The target is a DUF3126 family protein from Parvularcula: MSPTELDKLSRFLKARFRSETVTLKAVPGQGAAGVYDESEFLGLLTRDEDEGEISFDFVMRLPAEQDKISAWEISRLQQILAEVFRTEELRVEHRPNKDDSAEVYIGEEFIGVLFLDTEEDETIVSFNMGILDIDLDDAEGSA

The starting binder is a nanobody, numbered sequentially along its chain: QVQLVESGGGLVQPGRSLRLSCAASGYKLFISITAWYRQAPGKQRELVASIFSKDIINYADSVKGRFTISRDNGKNTVYLQMNSLKPEDTAVYYCNVVVGDYWGQGTQVTVSS

A model of the two together, with the target as the first chain:
Amino acid sequence: MSPTELDKLSRFLKARFRSETVTLKAVPGQGAAGVYDESEFLGLLTRDEDEGEISFDFVMRLPAEQDKISAWEISRLQQILAEVFRTEELRVEHRPNKDDSAEVYIGEEFIGVLFLDTEEDETIVSFNMGILDIDLDDAEGSA
Amino acid sequence: QVQLVESGGGLVQPGRSLRLSCAASGYKLFISITAWYRQAPGKQRELVASIFSKDIINYADSVKGRFTISRDNGKNTVYLQMNSLKPEDTAVYYCNVVVGDYWGQGTQVTVSS
């Protein structure tokens, strides 16, 4: 990631998390940055380029408390994410006919997906939020 | 608090294999990035490998194809499988959780005939 991309992403994520203490730090492995709030690691930001179109993926990993995204797990994850995003407008909603994933909204805006990810001997909740290059231009105001 | 304990180092002949382990307590490794670094006498510490998830893994060019990083989340342990060892791999190997800059004590790997 370039310094310009990191600066744009920083502004976007500060706005998204409603926190001026959000910072980005380049991590080992080209094209990735750690997202922090003060000293707490929130997740990994990766860059993707597909046919000249640039996008970014924010990935946050959480302990799973159940083997499915039940109503109980949705309530728990909604409380966690509402605190992370500092808004009571955050909602976690079931996907039809799915018990291993859910959609995340702030108000009417879809922001990402929660899904169960199994790595060897443990189930993990992954929160994935896509960020398009055009979304960075809107948040920046000017370059 | 957060503790990292490396093990599995030793003296081996060139071409042989070793598996390093980094057991963690006080922090779930899968939440963040865990890395292996090494430092040979008189050299700067260098990144060897890092893991965030099964799909996001990075290696130094000098170890690609020979070393494999992996994680057992149930045991909260990260591994470094080191195959085809060379004298140039001789170093103290350190486990690092990038967030909060936590380090283990290091484990010595010596590759010599």

All structures and outcomes here are computed, with each mutation's effect judged from a modelled complex and never measured.

## Mutant 1: F30I/V99F

Built from the starting design, F30I/V99F is predicted to be the weaker binder. In CDR1, F30 packs against target L62, P63 and I124, while its backbone hydrogen-bonds to target R61. In CDR3, V99 rests on target F41. The mutant has no reliable pose, so either the branched isoleucine or the bulky phenylalanine could be responsible.

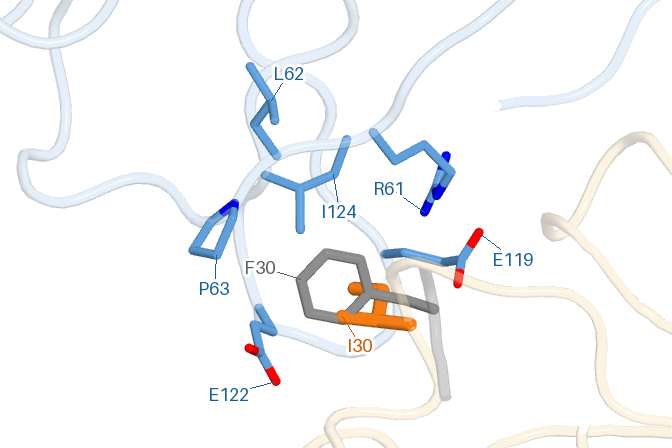
F30I near target R61, L62, P63 and I124, with the old side chain gray, the new one orange and target residues blue. In every panel, a dashed line is a polar contact in that particular model; the text counts only contacts that most of the models share.

## Mutant 2: I33D/S50D/F52L

With I33D/S50D/F52L, predicted affinity falls sharply. I33 in CDR1 lies against target V27 and L44. In CDR2, S50 grazes target P28, and F52 spans target F41, L44, V59 and R61. The mutant cannot be placed confidently, perhaps because aspartates are costly to bury on this largely nonpolar surface.

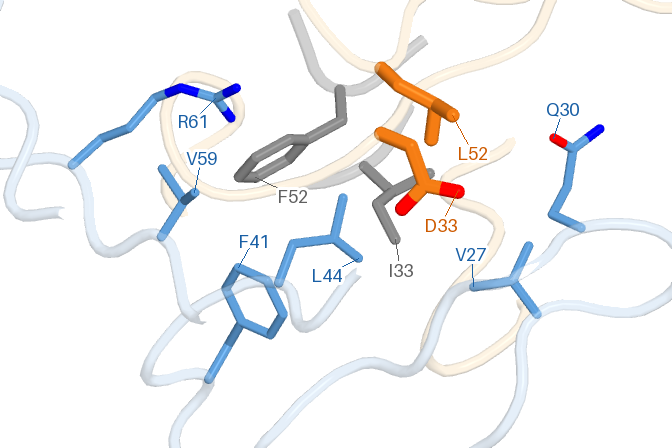
F52L and I33D near target V27, F41, L44, V59 and R61.

## Mutant 3: F30R/I56K/V99A

The F30R/I56K/V99A mutant performs far worse than the starting design in the prediction. Positive charges replace both F30, close to target R61, and I56, a CDR2 residue resting on target L44. Alanine also offers target F41 less surface. No dependable pose emerges, and trading hydrophobic packing for charge is a plausible cause.

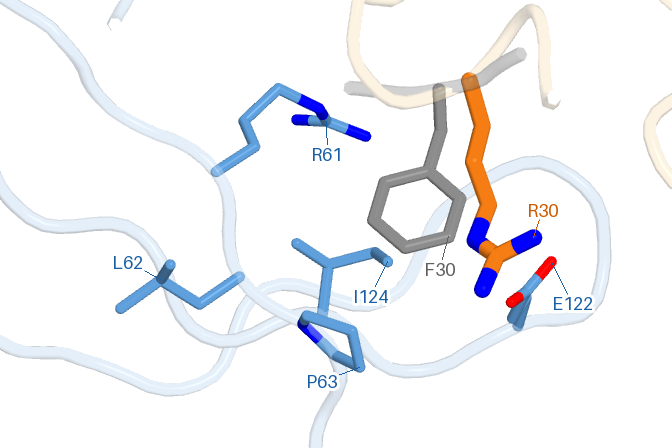
F30R near target R61, L62, P63 and I124.

## Mutant 4: F52L/K54N

Carrying F52L/K54N, the binder is greatly impaired in predicted binding. K54 in CDR2 forms a salt bridge with target D117, which neutral asparagine cannot do, and its backbone hydrogen-bonds to target E119. Leucine lacks the broad ring of F52. The complex is too uncertain to show which change matters more.

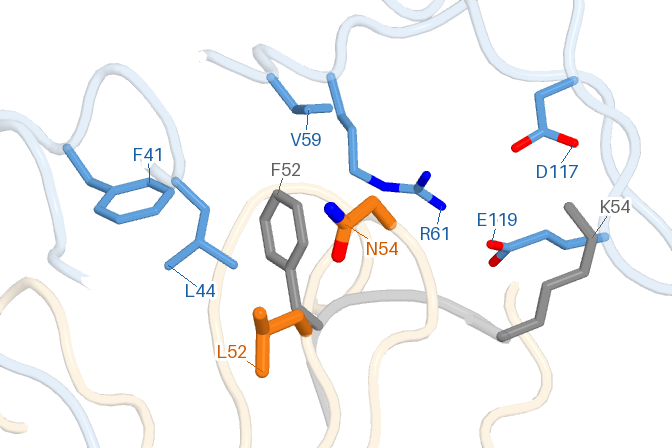
F52L and K54N laid onto the earlier design's pose, near target F41, L44, V59, R61, D117 and E119.

## Mutant 5: I31V/S32T/S53Q

Also derived from the starting design, I31V/S32T/S53Q is computed to bind more weakly. In CDR1, I31 brushes target F41 and R61, and S32 packs against F41. S53 in CDR2 only skims target R61 and E119. These are modest changes, yet the pose becomes unreliable, and the old contacts do not explain why.

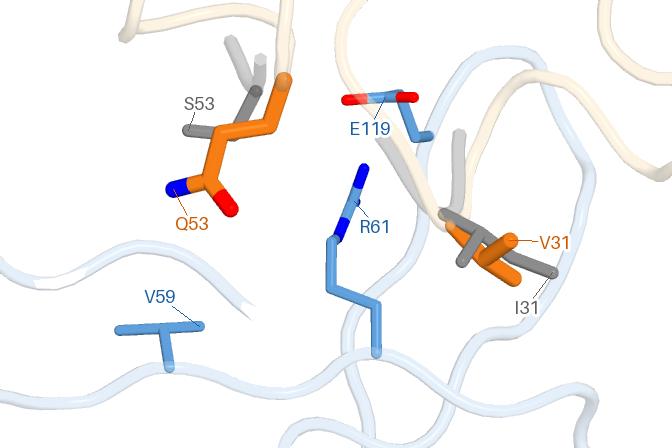
S53Q and I31V near target V59, R61 and E119.

## Mutant 6: F30K/S53H

When F30K/S53H is introduced, expected affinity drops steeply, and no convincing pose remains. Like arginine earlier, lysine at position 30 brings a positive charge toward target R61 and gives up the ring that covered target L62, P63 and I124. Histidine may also be an awkward fit in place of the small S53.

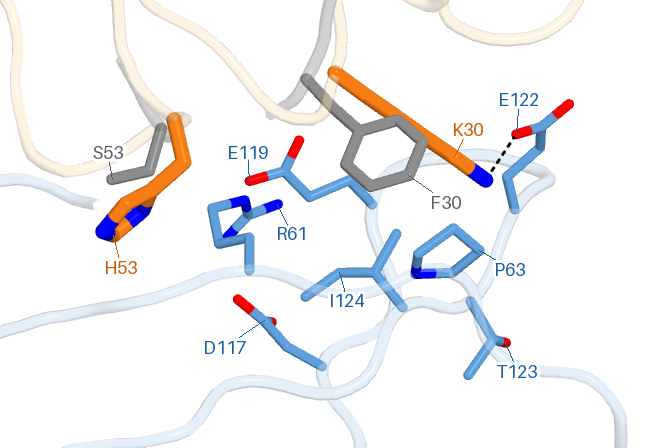
F30K and S53H near target R61, P63, E119 and I124.

## Mutant 7: S32N/F52G/N58Q

In the model, S32N/F52G/N58Q fares much worse than the starting design. Glycine removes the whole side chain that reached target F41, L44, V59 and R61, probably the largest loss. The other mutations enlarge S32, beside target F41, and CDR2's N58, beside target G29. With the pose uncertain, their effects cannot be separated.

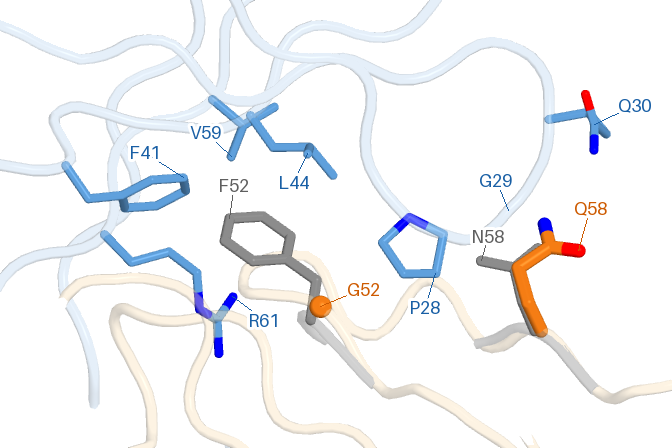
F52G and N58Q laid onto the earlier design's pose, near target G29, F41, L44, V59 and R61.

## Mutant 8: I31L/I33P/F52V

With I31L/I33P/F52V in place, predicted binding is severely impaired. All the new residues are nonpolar, yet the binder finds no trustworthy pose. Valine probably covers too little of the patch under F52, and proline may distort the backbone facing target V27 and L44. I31 had little contact to lose.

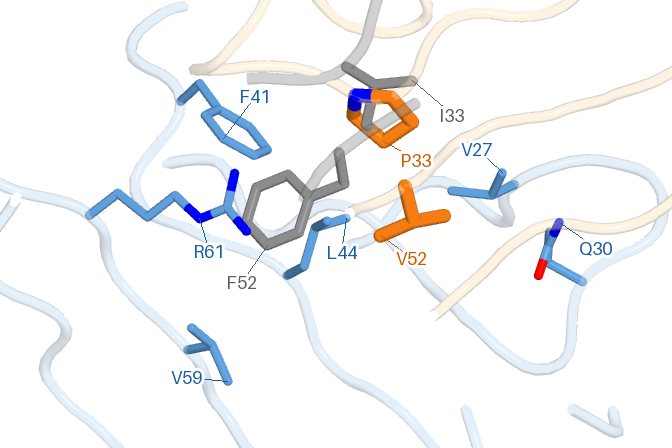
F52V and I33P near target V27, F41, L44, V59 and R61.

## Mutant 9: S53N/I56Y

Made from the starting design, S53N/I56Y is the stronger binder by prediction. Y56 keeps isoleucine's contact with target L44, adds target A32 and hydrogen-bonds to the backbone of target P28. Like the serine before it, N53 touches the target only lightly, so tyrosine is the likelier contributor.

Nearby, the salt bridge from framework R71 moves from target E119 to E120, and binder N73 hydrogen-bonds to E120. Binder K54 loses its bonds to target D117 and E119, which suggests they are dispensable. Both mutations are carried forward.

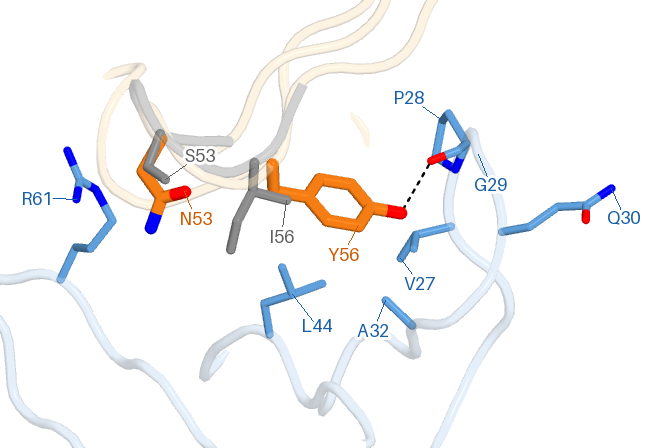
I56Y and S53N near target P28, A32, L44 and R61.

## Mutant 10: I31H/Y56F/N58Q

Once I31H/Y56F/N58Q is added to the best design so far, modelled affinity falls steeply. Phenylalanine retains the ring of Y56 but has no hydroxyl to offer the backbone of target P28. That may matter, although the pose is unresolved and the changes at I31, near target F41, and N58, on target G29, could contribute.

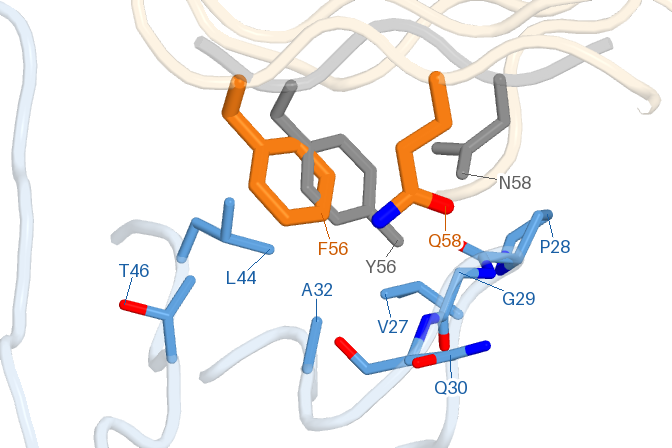
Y56F and N58Q near target P28, G29, A32 and L44.

## Mutant 11: F30L/Y56W/V99T

The F30L/Y56W/V99T mutant is predicted to outperform the best design so far. W56 keeps target A32 and L44, spreads onto V27 and G29, and hydrogen-bonds to the backbone of target Q30 instead of P28. Binder S50 now bonds to the P28 backbone, while binder I33 packs on that proline and N53 on target R61.

L30 preserves the backbone bond to target R61 and the packing on L62, P63 and I124, though it no longer packs on R61. T99 keeps target F41 but loses E40. Tryptophan's larger ring, with its hydrogen-bond donor, plausibly drives the gain, but it is not tested alone. All three mutations are kept.

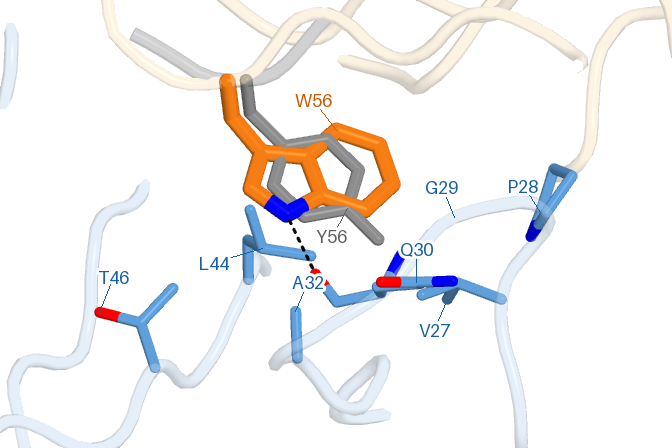
Y56W near target V27, G29, Q30, A32 and L44.

## Mutant 12: L30G/S32T/F52E

Bearing L30G/S32T/F52E, the binder is predicted to be badly impaired relative to the best design so far, and its placement is uncertain. Glycine strips away the packing on target L62, P63 and I124. Glutamate could in principle pair with target R61, but would put a charge against F41, L44 and V59. S32 only grazes target F41 by now, so threonine is a less obvious cause.

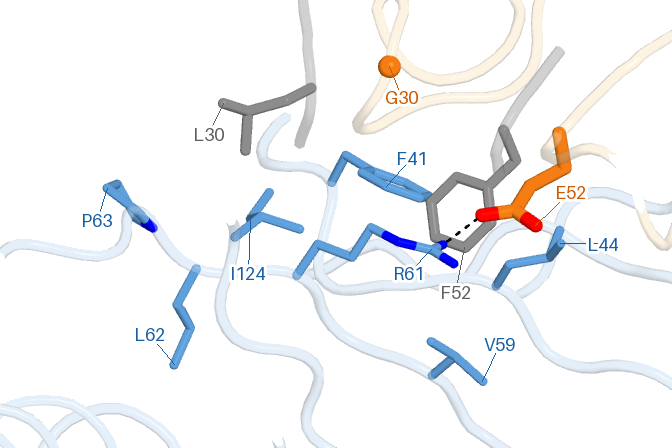
F52E and L30G near target F41, L44, V59, R61, L62 and I124.

## Mutant 13: L30F/I33V/T99A

Built on the best design so far, L30F/I33V/T99A is expected to bind more strongly. The restored F30 again packs on target R61 as well as L62, P63 and I124. The shorter V33 gives up target V27 and F41 but keeps P28. A99 still touches target F41, and neighbouring binder V98 gains a backbone hydrogen bond to target Y36.

Binder N53 stops packing on target R61, and G74 loses a backbone bond to target E122. Smaller side chains at 33 and 99 may let the binder settle closer, though no single mutation can be credited. All three are carried forward.

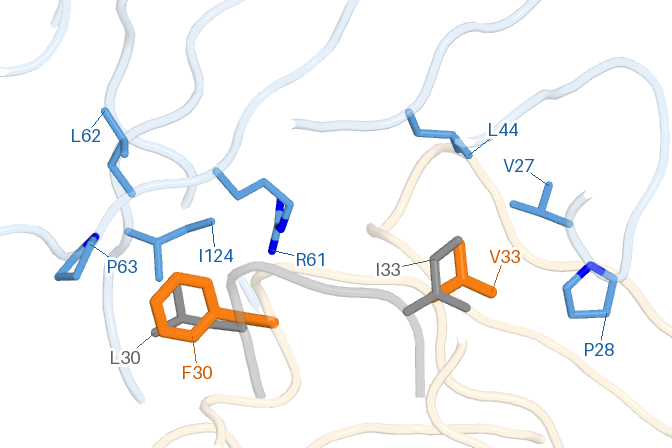
L30F and I33V near target P28, R61, L62, P63 and I124.

## Mutant 14: K28I/F30I/I31F

With K28I/F30I/I31F, computed affinity falls below that of the best design so far. Binder position 28 makes no steady contact before or after. I30 keeps the backbone bond to target R61 but packs only on I124, while F31 takes over the patch of R61, L62, P63 and I124. Binder W56 and N58 both lose their hydrogen bonds to the backbone of target Q30. Moving the ring along by one residue may therefore shift the binder at CDR2's expense.

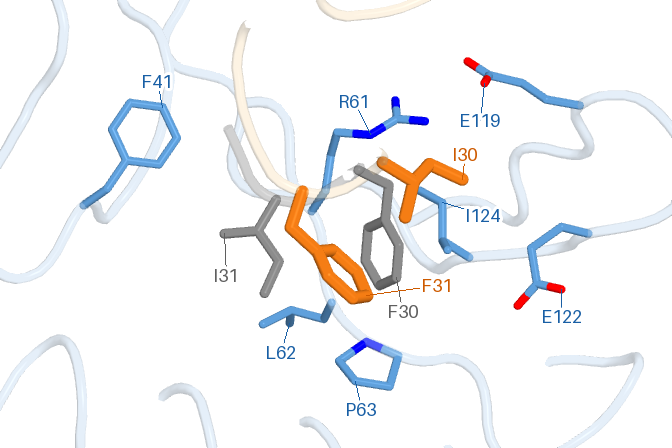
F30I and I31F near target R61, L62, P63 and I124.

## Mutant 15: V33M/W56F/A99F

The V33M/W56F/A99F mutant does far worse in the prediction than the best design so far. F99 gains broad contact with target V27, G34, Y36, F41 and L44, including a backbone bond to Y36. However, M33 leaves target P28 for L44, and binder A35, L47 and S50 lose P28 too.

F56 packs on target Q30, A32, L44 and T46 but lacks tryptophan's hydrogen bond and its contacts with V27 and G29. The bulk at 33 and 99 may push the P28 loop out of its seat, a loss that new contacts do not appear to repay.

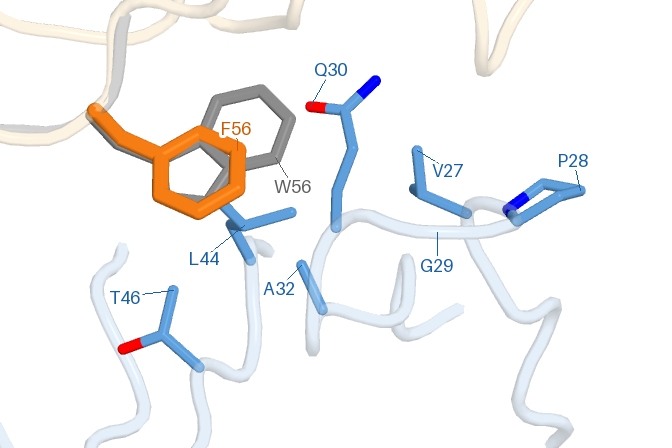
W56F near target V27, G29, Q30, A32, L44 and T46.

## What the predictions favor

The best design overall is mutant 13, which differs from the start by I33V/S53N/I56W/V99A. It is predicted to bind far better, with a confidently modelled interface: QVQLVESGGGLVQPGRSLRLSCAASGYKLFISVTAWYRQAPGKQRELVASIFNKDWINYADSVKGRFTISRDNGKNTVYLQMNSLKPEDTAVYYCNVVAGDYWGQGTQVTVSS

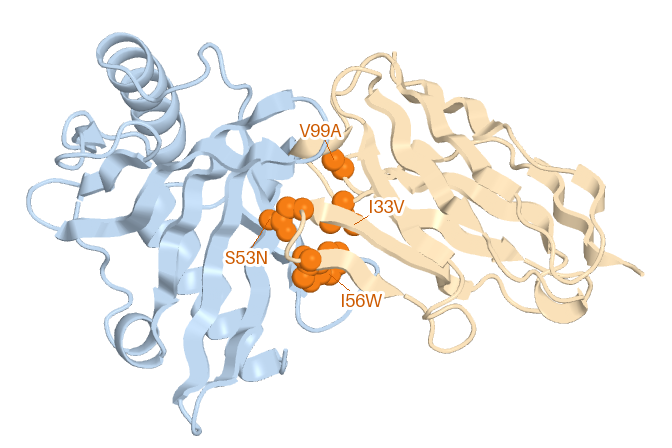
The whole final complex, with the target pale blue, the binder pale orange and side chains that differ from the start as orange spheres.

The predictions favor large hydrophobic side chains at three binder positions. Position 30 suits phenylalanine or leucine over target L62, P63 and I124, with its backbone bonded to R61. Position 52 suits phenylalanine against target L44, V59 and R61, and every mutant replacing it fares far worse. Position 56 suits tryptophan or tyrosine, which can both pack and hydrogen-bond to the target's P28–Q30 backbone.

Target P28 is best left cradled by binder V33, A35, Y37, L47, S50 and V98, with S50 and N58 bonding to its loop. Compact residues are favored at 33 and at 99, beside target F41, whereas salt bridges to target D117 and E119 appear optional.

Since mutations always come in groups, the cautions are inferences: avoid charges on the hydrophobic patches, isoleucine or glycine at 30, phenylalanine at 56, and bulk that displaces target P28.